Tuning a minibinder against a Pseudomonas NTF2 family protein

The target is a Pseudomonas protein of the nuclear transport factor 2 (NTF2) family, or possibly one domain of it. The binding site combines a helical surface with neighbouring strands and loops, and the binder is a helical miniprotein of 69 residues.

Target sequence: ESSKHLVSDFLKAFSSGNLEAISAFFHEDFSWWVAGSLEGLSGTYDRRQMCELLSGITAVYKQGALPVTPISMIAESDRVAVEVQCYAELVNGRIYKNQLHMAIELSDGKIKRIREYMDTVHAYDTFLAP

Starting binder: SEKLERLMAKVKKALEKLKAAKANGEDGEVAEEAEEAYREAMGYAFLEVQRDLGVEKPFEFTRYINSLN

Predicted complex (target, then binder):
Amino acid sequence: ESSKHLVSDFLKAFSSGNLEAISAFFHEDFSWWVAGSLEGLSGTYDRRQMCELLSGITAVYKQGALPVTPISMIAESDRVAVEVQCYAELVNGRIYKNQLHMAIELSDGKIKRIREYMDTVHAYDTFLAP
Amino acid sequence: SEKLERLMAKVKKALEKLKAAKANGEDGEVAEEAEEAYREAMGYAFLEVQRDLGVEKPFEFTRYINSLN
């Protein structure tokens, strides 16, 4: 099941916080959409924008990364739906502990599109609230 | 904002220490401490930019910081 292996490897790279390792999975036409109406977080990022976001946002975590653990994964052809759990302490002492759904499209052995859903109230409380 | 300005000053100071450690050939624990201090300062600044400016895409902050290198 090559689609599931590709996504699993991507999630390991993402969990490492290593931008070069993470971005190696991105298709040249990559996009990542973050659900919700969270100013400063929600919206669509192209490849360059996501690399720039990841370069900065990993610094908010004490360990330099947001580790994610896959819970469930369904794949058909070039589409993968995965549920993950994440947990990280931020430098300001807040805890981000969320459950995510990622709808992923693959192309040419790369990740071309991610749509990420999560508990937006918790994301707001963690990253954006005063 | 005044808070963001203070945080940016700490980022720039930590970056100077990191550059100095690298320029002096220091490595091991000294270099690791300098990198950790820089990352922590960046984390606080990034959270403040994300919250305070209400900007659509906080990646502009990261781009600016990278331009200082």
């Amino acid at each position: 099941e090559s689609s599931k292996h590709l996504v699993s490897d991507f999630l390991k790279a993402f969990s490492s916080g290593n931008l070069e390792a993470i971005s190696a999975f991105f298709h040249e036409d990559f996009s990542w959409w973050v659900a919700g109406s969270l100013e400063g977080l929600s919206g669509t990022y192209d490849r360059r924008q996501m690399c720039e976001l990841l370069s900065g946002i990993t610094a908010v975590y004490k360990q330099g990364a947001l580790p994610v653990t896959p819970i469930s994964m369904i794949a058909e052809s070039d589409r993968v739906a995965v549920e993950v759990q994440c947990y990280a302490e931020l430098v300001n002492g807040r805890i981000y502990k969320n459950q995510l759904h990622m709808a992923i499209e693959l192309s040419d052995g790369k990740i071309k599109r991610i749509r990420e859903y999560m508990d937006t109230v918790h994301a707001y409380d963690t990253f954006l609230a005063p | 904002s005044e808070k963001l300005e203070r945080l940016m000053a700490k980022v720039k100071k930590a970056l100077e220490k990191l550059k100095a450690a690298k320029a002096n050939g220091e490595d091991g624990e000294v270099a690791e401490e300098a990198e950790e201090a820089y990352r922590e300062a960046m984390g606080y600044a990034f959270l403040e930019v994300q919250r305070d400016l209400g900007v659509e895409k906080p990646f502009e902050f990261t781009r600016y910081i990278n331009s200082l290198n």

At the start, the binder's second helix lies against target residues including I57, V60, L90 and V91, while its third helix faces the target's stretch from R48 to G56. Every structure and every change in binding described here comes from prediction, not measurement. Each mutant carries one or more swaps and is compared with the template, the best design up to that point.

1. The swap T62->V changes a threonine in the binder's third helix that rests against the target's E52, S55 and G56. Is this mutant predicted to bind worse than the template? No, better, and it becomes the new template. V62 now touches the target's L53, and the binder's M42 picks up the target's A59. Valine is shaped like threonine but has a methyl in place of the hydroxyl, which probably suits a spot beside a leucine.

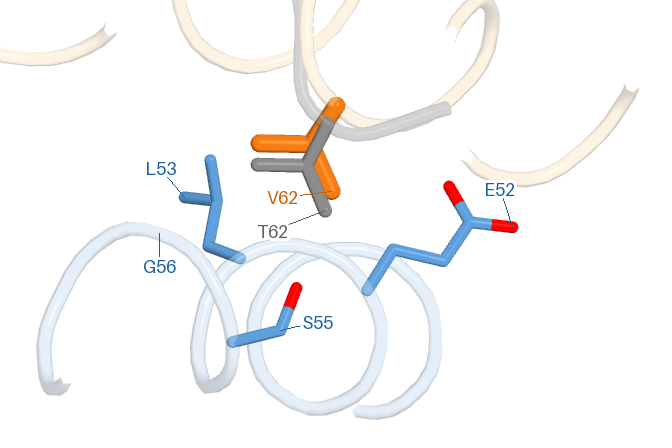
T62->V near the target's E52, L53, S55 and G56, with the old side chain gray, the new one orange and target residues blue. Dashes in these pictures mark polar contacts in a single prediction; some don't hold up in repeat predictions, and the text doesn't count them.

2. A14->P falls in the binder's first helix, where the alanine has no lasting contact with the target. Would it be a step backward in predicted binding? No, a step forward, and the swap is kept. The proline makes no lasting contact either, so the interface does not explain the gain. Since proline usually disturbs helices, this is no general recipe.

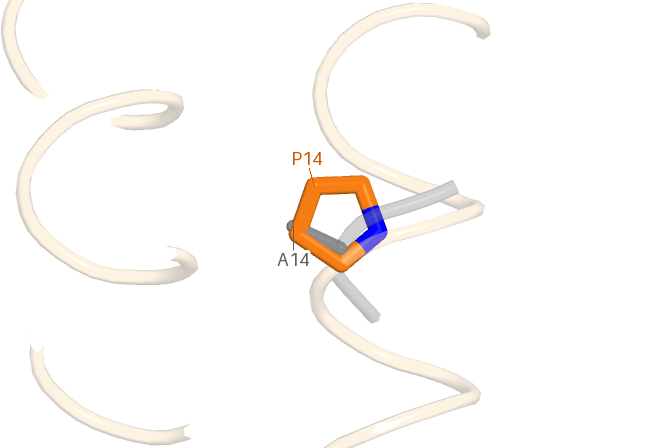
A14->P, with no target residue near enough to be drawn.

3. L47->I and R63->P come together. The binder's L47, in the second helix, nestles against the target's V60, L90 and F127. Its R63, in the third, forms a salt bridge with the target's E52, though it also lies near the like-charged R48. Is this mutant expected to bind the target worse? Yes, far worse, so the template stays. No reliable bound arrangement emerges. Isoleucine branches closer to the backbone and may fit the hydrophobic patch poorly, while proline removes the charge pair and may bend the helix. Either could be responsible.

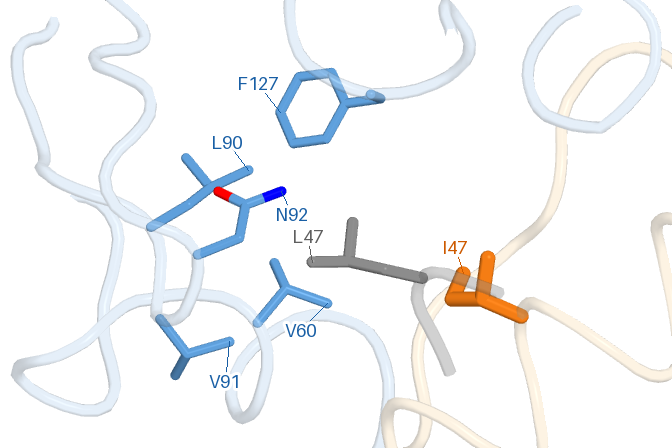
L47->I, overlaid on the template's pose, with the target's V60, L90, V91, N92 and F127.

4. R39->Y and R51->K replace arginines in the binder's second helix. R39 touches the target's A59 and hydrogen-bonds to the backbone of the target's K62, while R51 leans on the target's L128. Is this mutant a predicted improvement over the template? No, it is a large step backward and is dropped. The model cannot place it on the target with confidence. Tyrosine gives up arginine's charge and flexibility, and lysine lacks its flat tip, but this pair cannot tell us which matters.

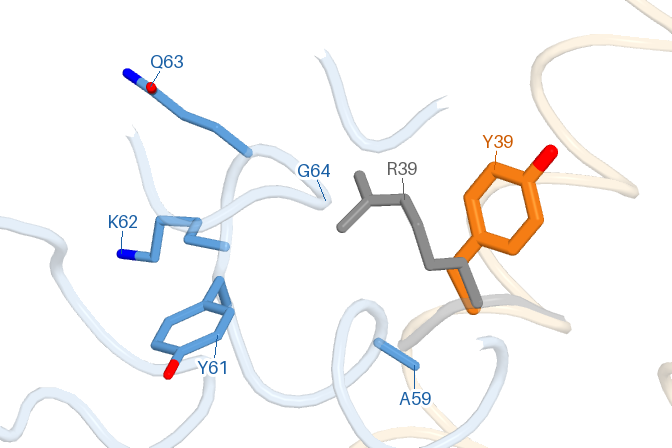
R39->Y, overlaid on the template's pose, with the target's A59, Y61, K62, Q63 and G64.

5. Next are Y44->R and V55->L. The binder's Y44, in the second helix, hydrogen-bonds to the backbone of the target's V91 and lies against V91 and N92. Its V55, in the third, touches the target's E39. After these swaps, does predicted binding go down? Yes, it goes down, and neither is kept. R44 retains the hydrogen bond and the V91 contact but leaves N92, which the binder's L47 now reaches. L55 shifts to the target's G40. These small rearrangements do not reveal which swap is costly.

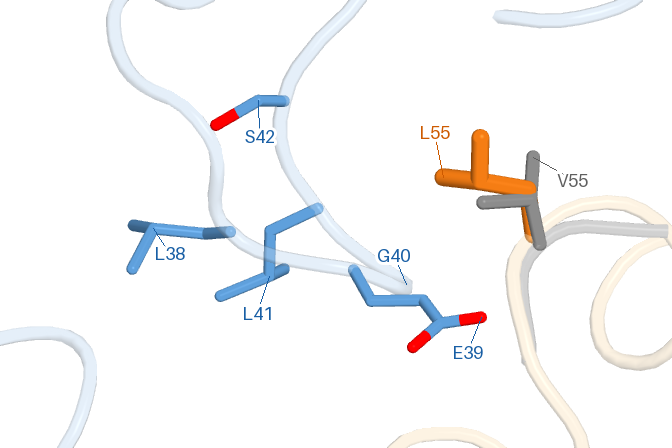
V55->L beside the target's L38, E39, G40, L41 and S42.

6. F46->L is paired with V55->I. The binder's F46, in the second helix, spreads over the target's L53, G56, I57 and V60, while its V55 touches the target's E39. Is this mutant worse than the template in predicted binding? Yes, worse, so the template is unchanged. L46 reaches only G56 and I57. I55 meets the target's G40 and Y45, the binder's L47 gains the target's N92, and its N66 hydrogen-bonds to the target's S55. Losing the broad aromatic ring may outweigh these additions, although the swaps are not separated here.

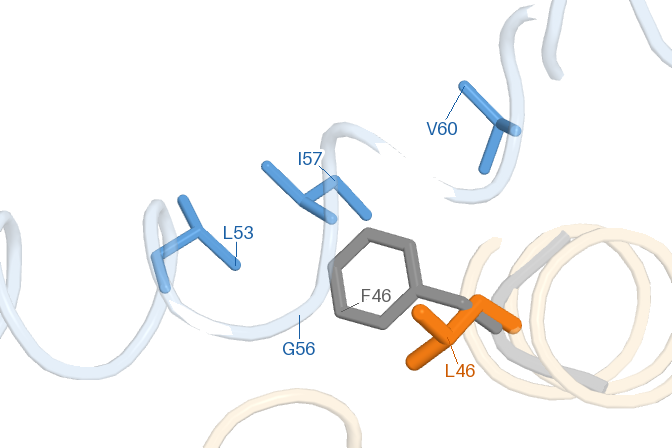
F46->L facing the target's L53, G56, I57 and V60.

7. Q50->D alters a glutamine in the binder's second helix that hydrogen-bonds to the backbone of the target's G40. Would the model count this as a step backward? Yes, predicted binding worsens greatly, and the swap is discarded. No trustworthy pose is found. Aspartate is shorter and negatively charged, and shielding that charge from water near the target's hydrophobic L41, F127 and L128 is probably expensive.

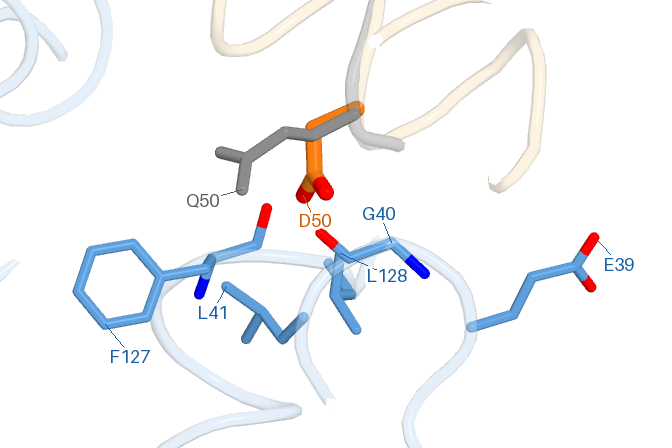
Q50->D, overlaid on the template's pose, with the target's E39, G40, L41, F127 and L128.

8. R51->T shortens the side chain in the binder's second helix that leans on the target's L128. Is the mutant predicted to bind worse? Yes, worse, and R51 stays. T51 touches the target's P130 instead, and the binder's F59 loses the target's L53. Arginine's long stem may cover L128 in a way that threonine cannot, and threonine is also less comfortable in a helix.

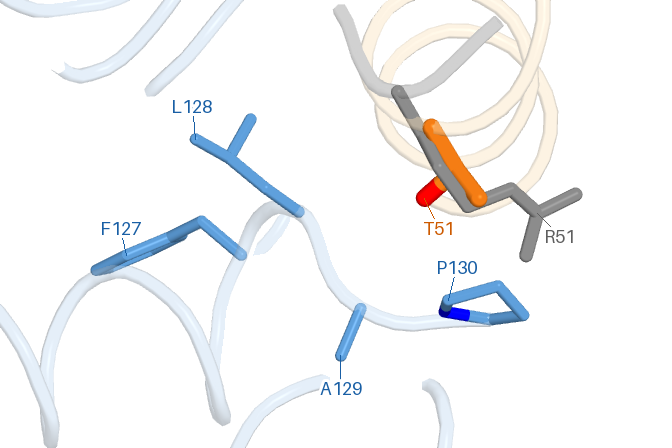
R51->T near the target's F127, L128, A129 and P130.

9. Y44->Q and Q50->L both lie in the binder's second helix. Y44 contacts the target's V91 and N92, with a hydrogen bond to the V91 backbone, and Q50 bonds to the backbone of the target's G40. Is this mutant an improvement in predicted binding? Yes, an improvement, and both swaps enter the template. Q44 keeps the bond and contact with V91, while L50 trades its hydrogen bond for contact with the target's L41. The binder's L47 gains the target's N92, and its F59 exchanges the target's L53 for E52. A hydrophobic neighbourhood plausibly favors leucine at 50, but the credit belongs to the pair for now.

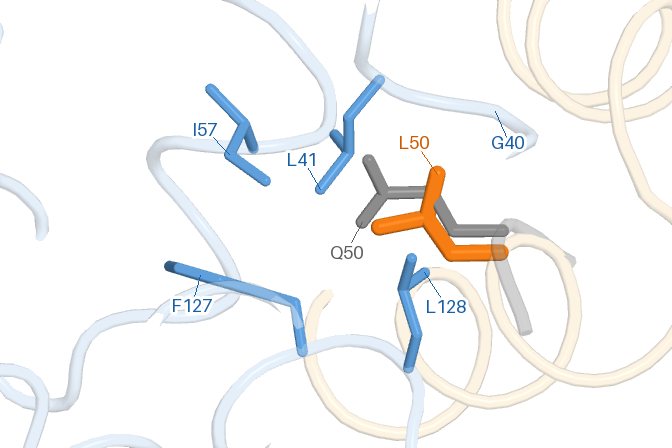
Q50->L among the target's G40, L41, I57, F127 and L128.

10. E40->S and Q44->Y change the same binder helix. E40 only grazes the target's V91, whereas Q44 touches it and bonds to its backbone. With these swaps, does computed binding go down? Yes, it falls, and the template stands. S40 has no lasting contact, while Y44 keeps the hydrogen bond and adds the target's N92. The contacts offer little explanation, though serine's weaker preference for helices could play a part.

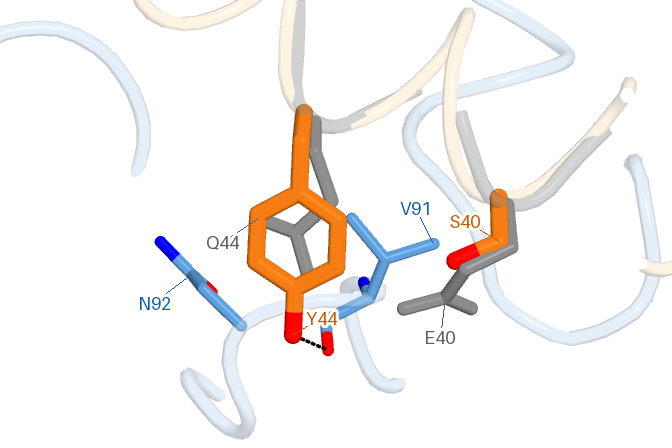
Q44->Y and E40->S by the target's V91 and N92.

11. R39->F replaces an arginine in the binder's second helix that, in the current template, just brushes the target's A59. Is this mutant predicted to be a worse binder than the template? Yes, far worse, and it is set aside. The model finds no dependable way to seat it. So faint a contact does not account for so large a loss. Perhaps this position needs a charged or flexible side chain.

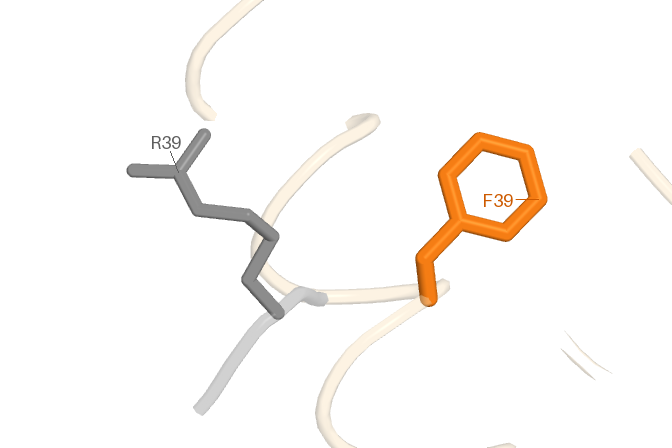
R39->F, overlaid on the template's pose, with no target residue near enough to be drawn.

12. R39->Y is now made alone, on the same binder arginine that skims the target's A59. Would it be a step backward for modelled binding? Yes, a large one, so R39 remains. Again no convincing complex forms, and adding a hydroxyl to the ring brings no rescue. This swap could have been enough to sink mutant 4, which leaves the effect of R51->K unknown.

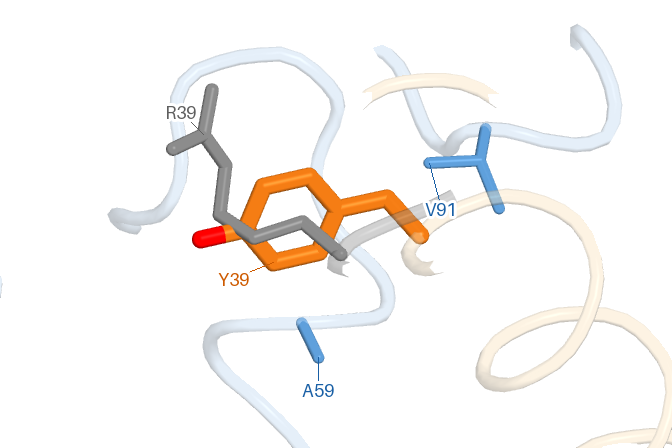
R39->Y with the target's A59 and V91.

13. V55->I and P58->V both sit in the binder's third helix. V55 lightly touches the target's E39 and G40, and P58 has no lasting contact. Is this mutant expected to bind worse? No, better, and it becomes the template. I55 settles against the target's G40 and Y45, and V58 grazes the target's L53. The binder's L50 gains the target's G40 and L128, its N66 hydrogen-bonds to the target's S55, and its L47 loses the target's F127. Isoleucine's extra bulk may fill space, and removing proline may let the helix adjust. Neither swap is tested alone, and I55 also appears in the weaker mutant 6.

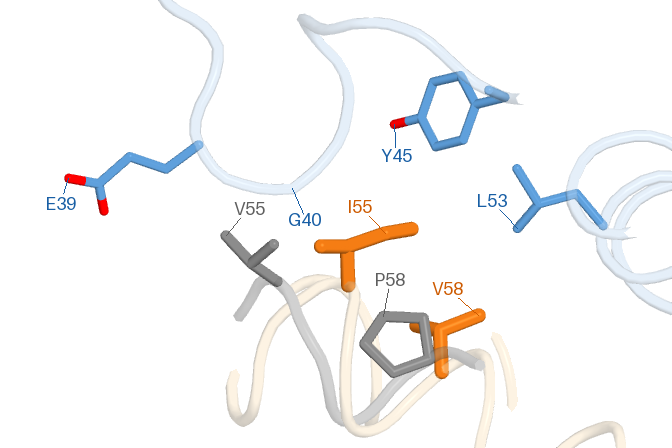
V55->I and P58->V near the target's E39, G40, Y45 and L53.

14. E5->K reverses a charge in the binder's first helix, at a residue with no lasting target contact. Is it a predicted improvement over the template? No, it is on par, and is not carried forward. K5 also stays clear of the target, which probably explains why its charge matters so little.

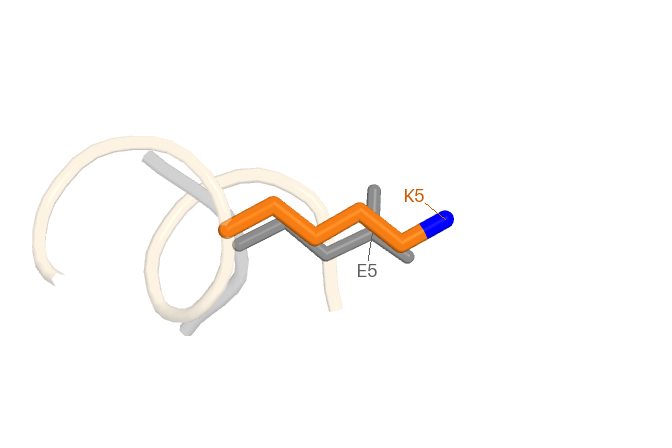
E5->K, with no target residue near enough to be drawn.

15. Q44->Y, by itself, replaces the binder glutamine that touches the target's V91 and bonds to its backbone. After this swap, does predicted binding go down? No, it stays level, and the template keeps Q44. Y44 preserves the bond and adds the target's N92, while the binder's L47 trades N92 for the target's F127. Either side chain seems adequate. This points toward Q50->L as the gain in mutant 9 and E40->S as the loss in mutant 10, though the templates differ.

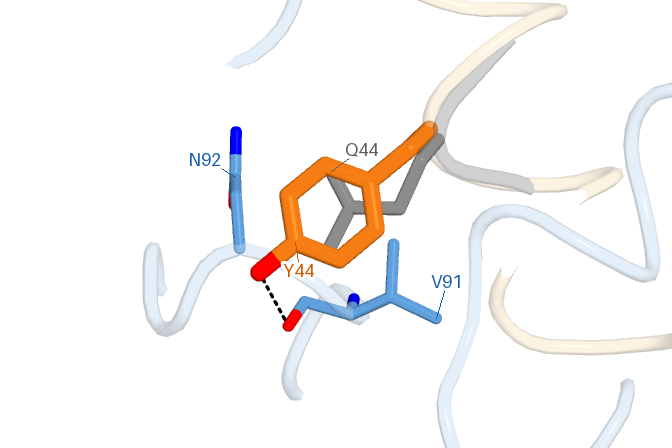
Q44->Y against the target's V91 and N92.

16. F59->E changes a phenylalanine in the binder's third helix that lies across the target's Y45, Q49, E52 and L53. Is the mutant predicted to bind worse than the template? Yes, worse, so F59 stays. E59 only skims Q49 and E52. The likely cost is losing the ring's cover of Y45 and L53 while placing a negative charge beside E52.

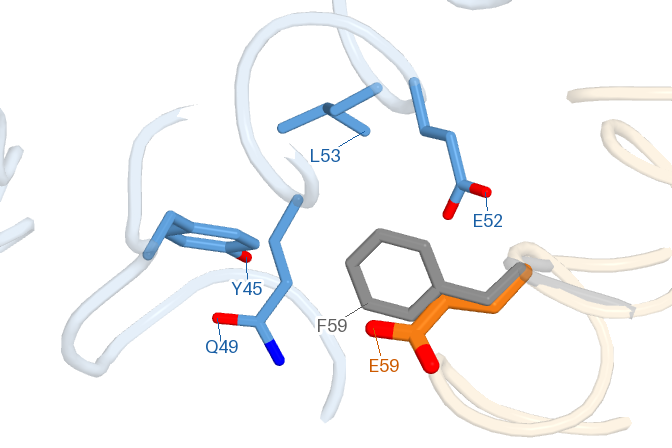
F59->E facing the target's Y45, Q49, E52 and L53.

The best design overall is mutant 13, which carries A14->P, Y44->Q, Q50->L, V55->I, P58->V and T62->V. It is predicted to bind far better than the starting binder, with a confidently modelled interface.

Final binder: SEKLERLMAKVKKPLEKLKAAKANGEDGEVAEEAEEAYREAMGQAFLEVLRDLGIEKVFEFVRYINSLN

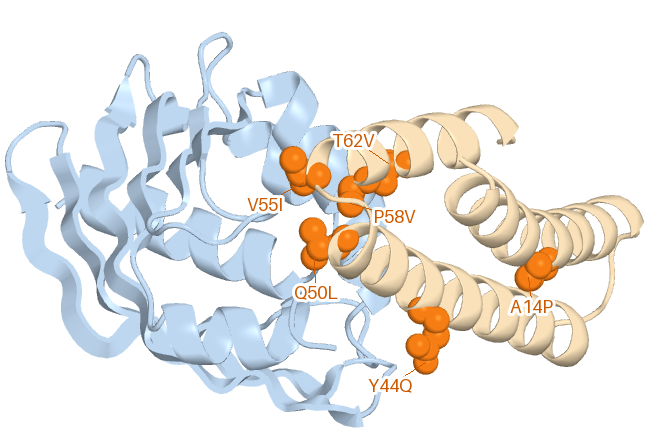
The whole final complex, with the target pale blue, the binder pale orange and side chains that differ from the start shown as orange spheres.

The predictions favor a largely hydrophobic face built from the binder's second and third helices. In the second, F46 covers the target's G56, I57 and V60, L47 meets V60, L90 and N92, L50 meets G40, L41 and L128, and M42 touches A59. In the third, I55 lies on the target's G40 and Y45, the ring of F59 spans Y45, Q49, E52 and L53, and valine is preferred to threonine at 62. Polar contacts complete the interface: glutamine or tyrosine at binder position 44 bonds to the target's V91 backbone, R63 pairs with the target's E52, and N66 bonds to the target's S55.

The predictions also favor keeping the binder's R39 and R51. They argue against aromatic rings at binder position 39, aspartate at 50, threonine at 51 and glutamate at 59. The binder swaps F46->L, L47->I, R63->P, E40->S, Y44->R and V55->L deserve caution too, but each appears only alongside another swap, so its individual cost is uncertain.